Scientist: The target is protein ApaG from Vibrio atlanticus: MDISTPCIKCQVHSKYIEEQSEPSKNRYVFAYIITIKNLSKTTVQLMSRSWLITDSNGKQLTIEGDGVVGQQPVIEANDEYTYTSGTVIETPVGVMQGHYVMTDHKGIDFITEVDPFRLAIPNILN

The starting antibody Fv, numbered sequentially along each chain, is: VH: QVQLVQSGAEVKKPGASVKVSCKAFGYTFTSYIMHWVRQAPGQGLEWVGWITPGDGKTNYAQKFQGRVTMTRDTSISTAYMELSRLRSDDTAVYYCARHDYDDLFFQIWGQGTMVTVSS VL: DIQMTQSPSSVSASVGDRVTIACRASESLDIFLNWYQQRPGKAPQLLIYASNNLMSGVPSRFSGSGSGTDFTLTINSLQPEDFATYYCQQLLGYPATFGGGTKLEIK

In silico complex, binder last:
């Protein structure tokens, strides 16, 4: 009997939206596509999200709210949920990280961490 | 459960001002952007501006710059839009709409407030 | 500012018909074009976000497609409750902009 936290994997793709950005006004628009994969044997439900966005100046924005894109999806065993969202930062590079609060099939809350991912304009040199 | 409830209809004369309220329920008011959008009778939707209730920053469409003021009272989870020097072509339904910082759309809308400007 | 051009401005159709509404943006939106439905006397309601993602509770007869500057909303097998005005919209840049609307009327 496995009573451990359900196994959830998050995959993120981010993209710089050049035409809607204004670098001269410190406005850098990014979109990100997140796929949430339920690798466990039971159904889970996404309840809320928490994000920390840190730009290159160390300015931080915290985002918290119920669901994602106005939904609290139920993700069946071995299934996935994909959604698209976006954010604006004041520098050409930043880092986004956070977690989801989810419930398992017994109604017990658990945290799914999202590994830090980069928001960067193309061709950033080291 | 999450909802935006706006103040009632207003009738004003040209040159007056109007202040429309939008009260938020069921969510943390300061964690989301509040937009105002208007719609003249028989016409399309027109963006007026936004306020970030946490710090009170605003951004207004150029057409309304100098005539619109957006404010909020975080203690009662209420946003306000005041439009001054009213003209007959300001007659419209005024909506508030919530924008999650990480979304690219408006999911939650108020019911609208009809403002009629007539002499 | 990003200009949003909808066509047609109105459509007269019957229950059961298929209707297609177009939206063209003056600048690329990638996939980030939204569709709203507005019934008479009501606030707009989000139907589709990011070109083709249906909101929860939206009937499957609605679909969206497109990317870049050209986007389409399709309604298959119209129902009586679908007679409304439809708006495309972007929120990538400020000001947020809407298409001029497409009024769908019963024939």

Colleague: All structures and binding effects here are computed predictions, not experimental measurements.

Scientist: What does heavy-chain S31G do in CDR-H1?

Colleague: The starting design has no reliable placement on ApaG, so the serine's partners are unknown. Removing its side chain leaves predicted affinity about the same, and the start remains the running best.

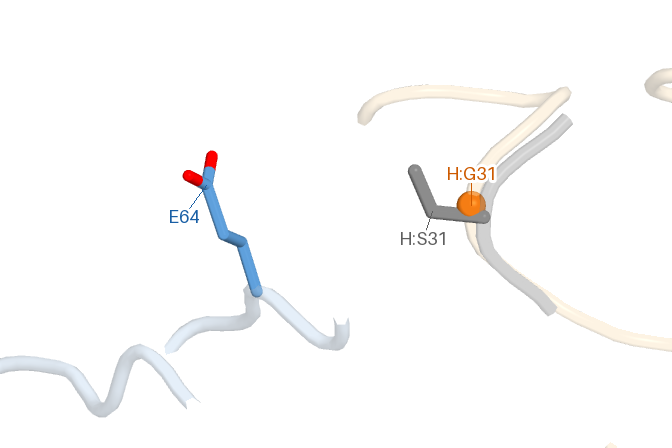
Heavy-chain S31G is shown with target E64, with the old side chain gray, the new one orange and target residues blue. In every panel, a dashed line is a polar contact in that particular model; the text follows the consensus of the predictions, so the two can differ.

Scientist: And light-chain S56E, adding a negative charge to CDR-L2?

Colleague: It ranks about level with the start and is not kept. Neither residue can be assigned contacts.

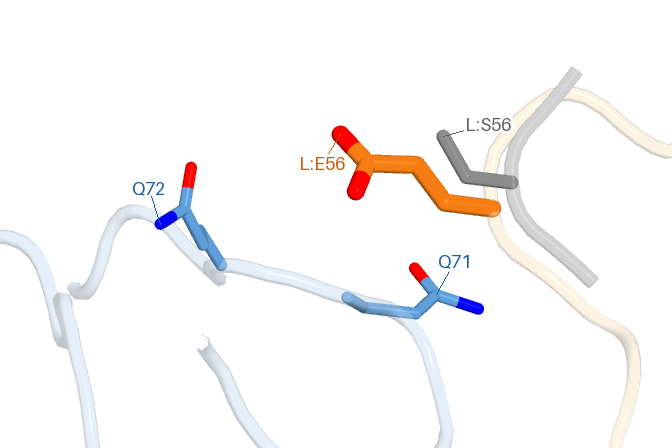
Light-chain S56E is shown with target Q71 and Q72.

Scientist: What about removing a charge from CDR-H3 with heavy-chain D102T?

Colleague: That mutant comes out behind in the prediction. The aspartate may be useful, but without a dependable pose the reason is unclear.

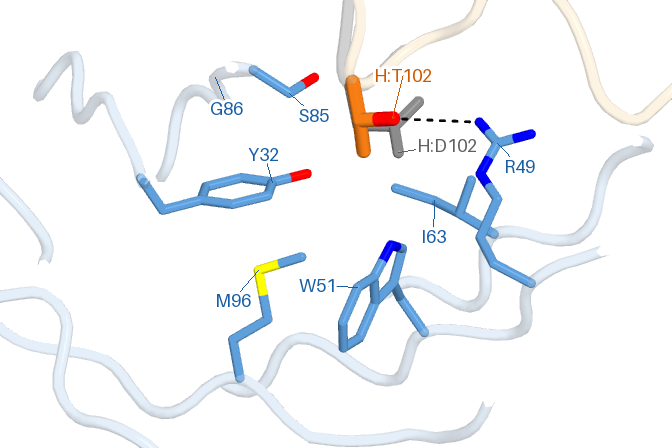
Heavy-chain D102T is shown with target residues including R49, W51, I63 and S85.

Scientist: How does heavy-chain M34I/D103T fare with light-chain L29V?

Colleague: These swaps alter hydrophobic residues in CDR-H1 and CDR-L1 and remove a CDR-H3 charge. Together they make little difference to the ranking and leave the pose unresolved, so none is kept.

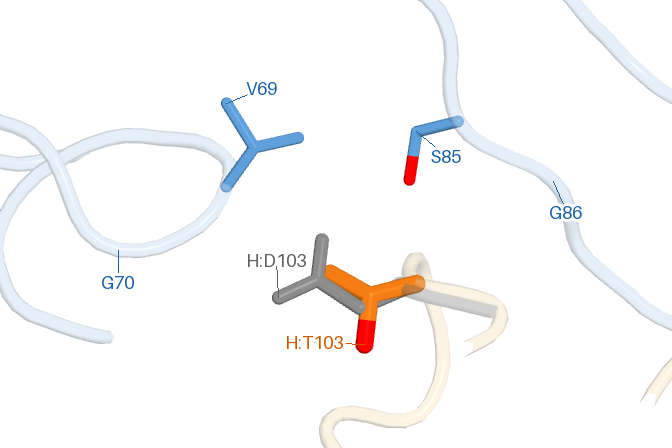
Heavy-chain D103T is shown with target V69, G70, S85 and G86.

Scientist: And heavy-chain Y101V/D102Q?

Colleague: CDR-H3 gives up an aromatic ring and a negative charge, and predicted affinity decreases. That fits a preference for aspartate at 102, though either swap could be responsible and the contacts remain unknown.

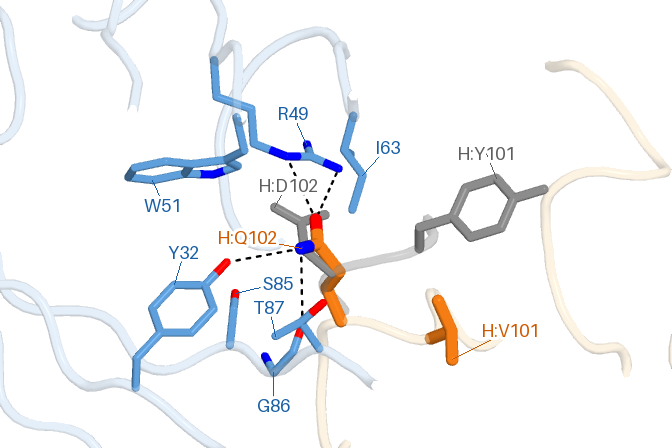
Heavy-chain Y101V/D102Q is shown with target residues including R49, W51, I63 and T87.

Scientist: What if light-chain Y49F takes the hydroxyl off a framework tyrosine?

Colleague: It ranks slightly worse, with no trustworthy pose to explain why. The start is still the running best.

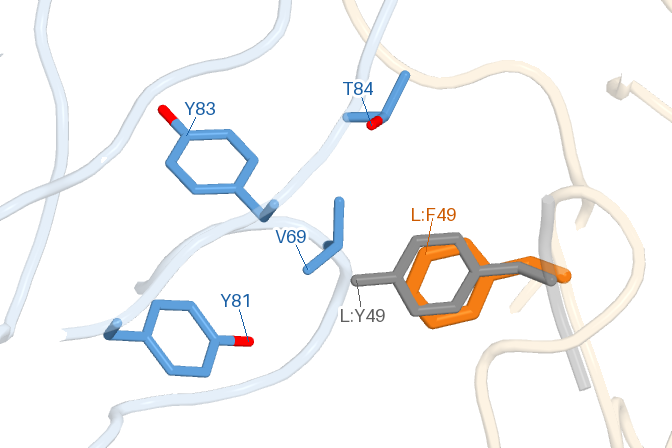
Light-chain Y49F is shown with target V69, Y81, Y83 and T84.

Scientist: What about light-chain A50Q/S56T/L92F?

Colleague: These enlarge side chains in CDR-L2 and CDR-L3. The calculation shows no real preference and the placement stays uncertain, so they are dropped.

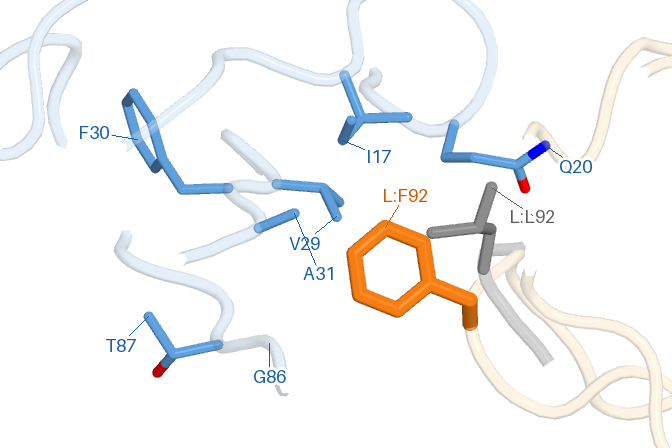
Light-chain L92F is shown with target residues including I17, Q20 and V29.

Scientist: And heavy-chain L104F in CDR-H3 with light-chain Y49D in the framework?

Colleague: Neither old residue has known partners. This mutant ranks far better and becomes the running best, now with a confident pose. Heavy-chain F104 rests against target V29, G86 and T87, while light-chain D49 only grazes target V69. The flat ring plausibly suits a strand surface left open by glycine, but the two swaps arrive together, so neither earns sole credit.

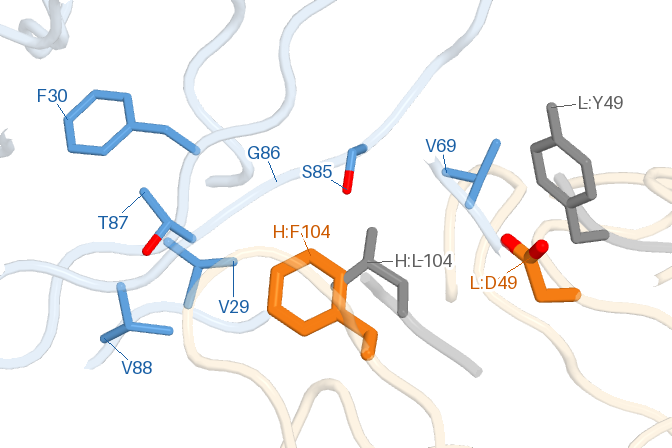
Heavy-chain L104F and light-chain Y49D are shown with target residues including V29, V69, G86 and T87.

Scientist: From there, what does light-chain D49Y/N53S/L92I do?

Colleague: Light-chain D49 brushes target V69, and N53 in CDR-L2 hydrogen-bonds to target Q71 and the V69 backbone. Light-chain L92 in CDR-L3 lies against target Q20 and V29, its backbone bonding to R27. The combination is disfavored by the calculation. The tyrosine packs against target V69 and the isoleucine adds target I17, but the serine holds no steady contact. Losing the asparagine's bonds may outweigh the extra packing, although heavy-chain contacts also shift.

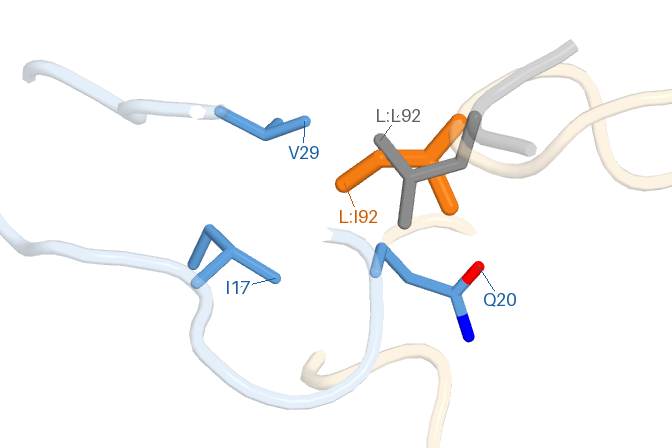
Light-chain L92I is shown with target I17, Q20 and V29.

Scientist: What about light-chain L54H in CDR-L2?

Colleague: The leucine hydrogen-bonds through its backbone to target Q71. Histidine is predicted to weaken binding. That bond survives and some packing appears elsewhere, so the contacts do not explain the result.

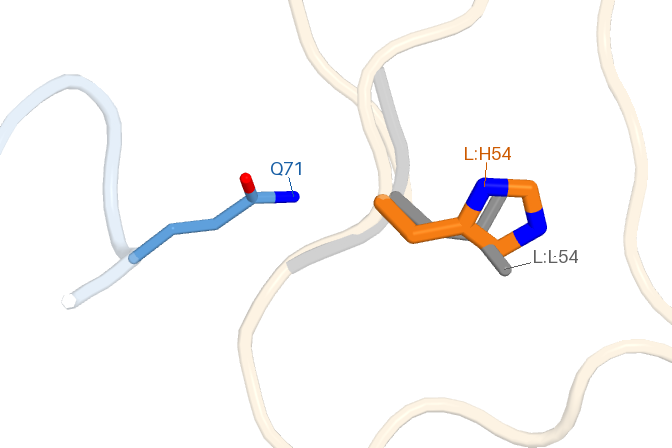
Light-chain L54H is shown with target Q71.

Scientist: And light-chain E27H/D30Q/N53R?

Colleague: In CDR-L1, E27 hydrogen-bonds to target Q20, while D30 forms a salt bridge with target K15 and touches I17. Light-chain N53 has its bonds to target V69 and Q71. The mutant comes out far behind in the prediction.

The histidine now leans on target E19, and the glutamine scarcely reaches target K15 and I17. The arginine lies along target V69 and Q71 and bonds to the T84 backbone instead. Giving up several well-matched polar contacts at once probably accounts for the drop.

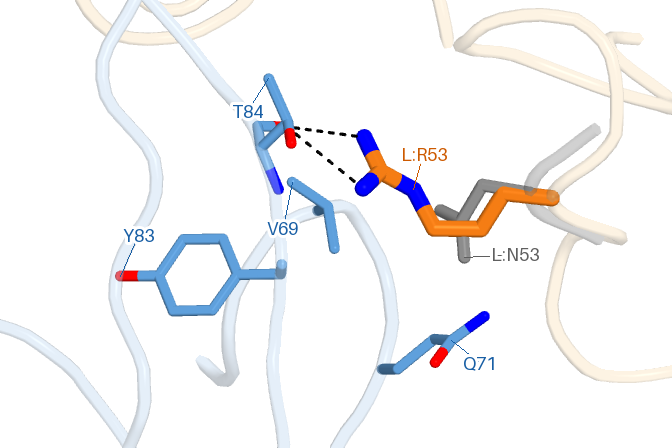
Light-chain N53R is shown with target V69, Q71, Y83 and T84.

Scientist: How does light-chain L92F do by itself?

Colleague: The leucine sits against target Q20 and V29, and predicted affinity decreases with phenylalanine. The new residue keeps target Q20 and the backbone bond to R27, but trades V29 for I17. Light-chain E27 and D30 also lose their polar links to target Q20 and K15. The ring may be too bulky for this pose and displace CDR-L1. Its earlier, neutral appearance comes with other swaps and no defined pose.

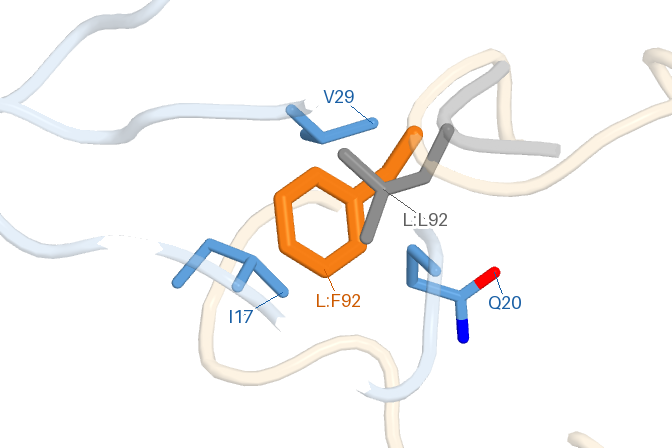
Light-chain L92F is shown with target I17, Q20 and V29.

Scientist: And light-chain S56T alone?

Colleague: The serine shares a backbone-to-backbone hydrogen bond with target G70. The ranking hardly moves, so serine stays. Threonine still bonds to the backbone of target G70, which may explain the tolerance despite some lost heavy-chain contacts.

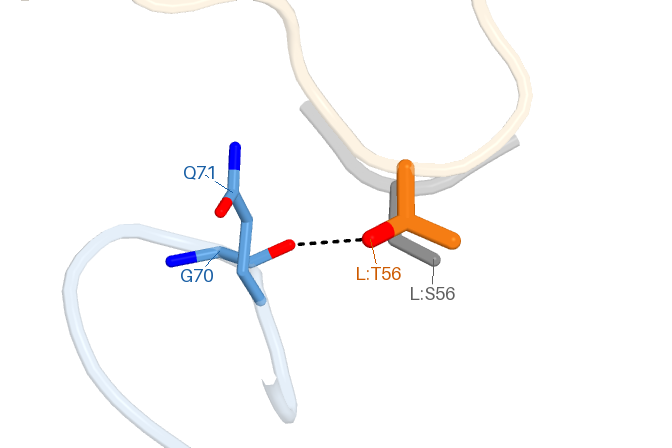
Light-chain S56T is shown with target G70 and Q71.

Scientist: What about heavy-chain S31R with light-chain D30W/L92I?

Colleague: The serine only skims target T62, the aspartate pairs with target K15 and touches I17, and the leucine meets target Q20 and V29. This mutant is slightly favored by the calculation and becomes the running best.

Heavy-chain R31 makes a salt bridge with target E64. Light-chain W30 spreads over target K15, I17, A31 and T84, and light-chain I92 adds target I17 while keeping the leucine's contacts. The new charge pair and broader packing may just outweigh the losses, which include the K15 salt bridge and the contact of heavy-chain F104 with target V29. No swap's share is isolated.

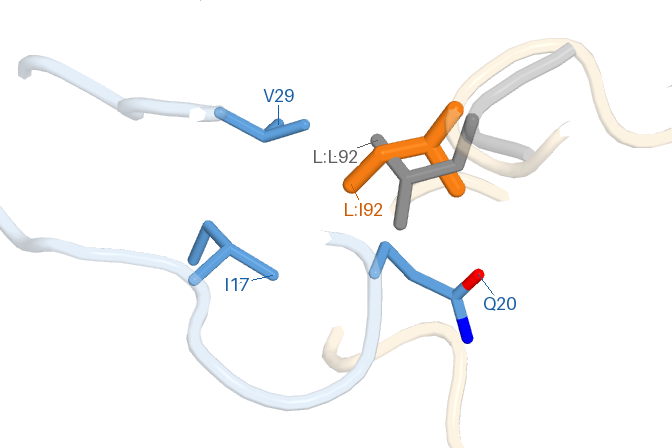
Light-chain L92I is shown with target I17, Q20 and V29.

Scientist: And heavy-chain D100A in CDR-H3?

Colleague: The aspartate forms a salt bridge with target R49. Predicted affinity increases slightly with alanine, so the swap is carried forward. Alanine hardly reaches target R49, while heavy-chain R31 gains packing against target T62. Heavy-chain D102 and D103 both pair with that target arginine in this mutant, so another acid may cost more in repulsion and lost hydration than it returns.

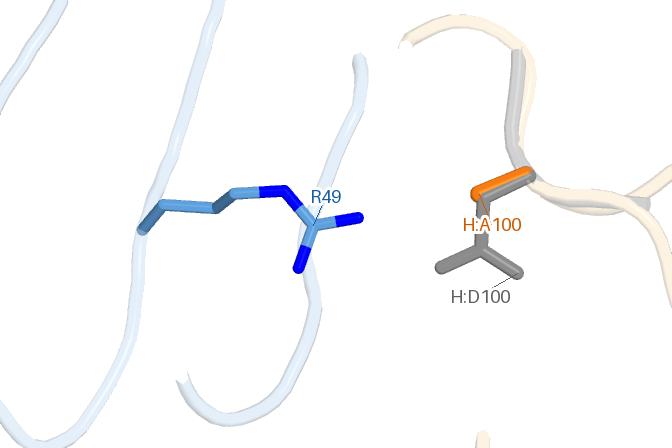
Heavy-chain D100A is shown with target R49.

Scientist: Which design is best overall?

Colleague: The one carrying heavy-chain S31R/D100A/L104F and light-chain D30W/Y49D/L92I. It ranks far better than the start and has a confidently predicted interface: VH: QVQLVQSGAEVKKPGASVKVSCKAFGYTFTRYIMHWVRQAPGQGLEWVGWITPGDGKTNYAQKFQGRVTMTRDTSISTAYMELSRLRSDDTAVYYCARHAYDDFFFQIWGQGTMVTVSS VL: DIQMTQSPSSVSASVGDRVTIACRASESLWIFLNWYQQRPGKAPQLLIDASNNLMSGVPSRFSGSGSGTDFTLTINSLQPEDFATYYCQQLIGYPATFGGGTKLEIK

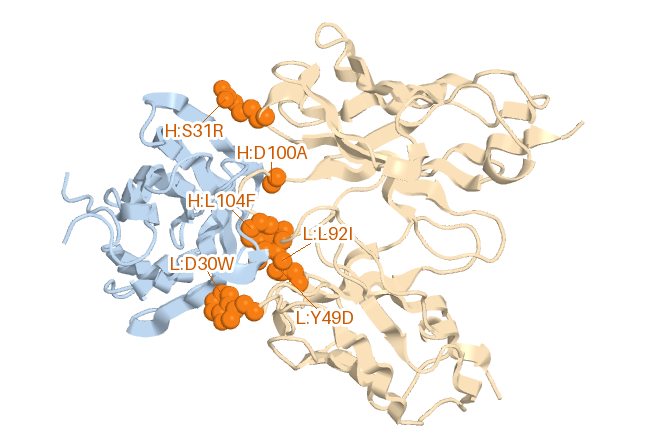
The whole final complex is shown with the target pale blue, the binder pale orange and side chains that differ from the start as orange spheres.

Scientist: So what does ApaG want from a binder?

Colleague: The predictions favor a CDR-H3 that combines aromatic rings with well-placed acids. Heavy-chain Y101 covers target L61 and I63, heavy-chain F104 covers target G86 and T87, and heavy-chain F105 meets target V69. Heavy-chain D102 and D103 pair with target R49 and hydrogen-bond to target W51 and S85, respectively.

Around that core, the favored design has a positive side chain at heavy-chain 31 facing target E64, a broad aromatic at light-chain 30 and a branched aliphatic at light-chain 92, though these are supported only as a group. Polar light-chain E27 and N53 supply hydrogen bonds to target Q20 and the V69 to Q71 loop.

The predictions argue against threonine at heavy-chain 102, histidine at light-chain 54 and phenylalanine at light-chain 92 in this pose. Both combinations that replace light-chain N53 also rank worse. An extra salt bridge is not automatically a gain: at heavy-chain 100, small, neutral alanine is slightly preferred over another acid beside target R49.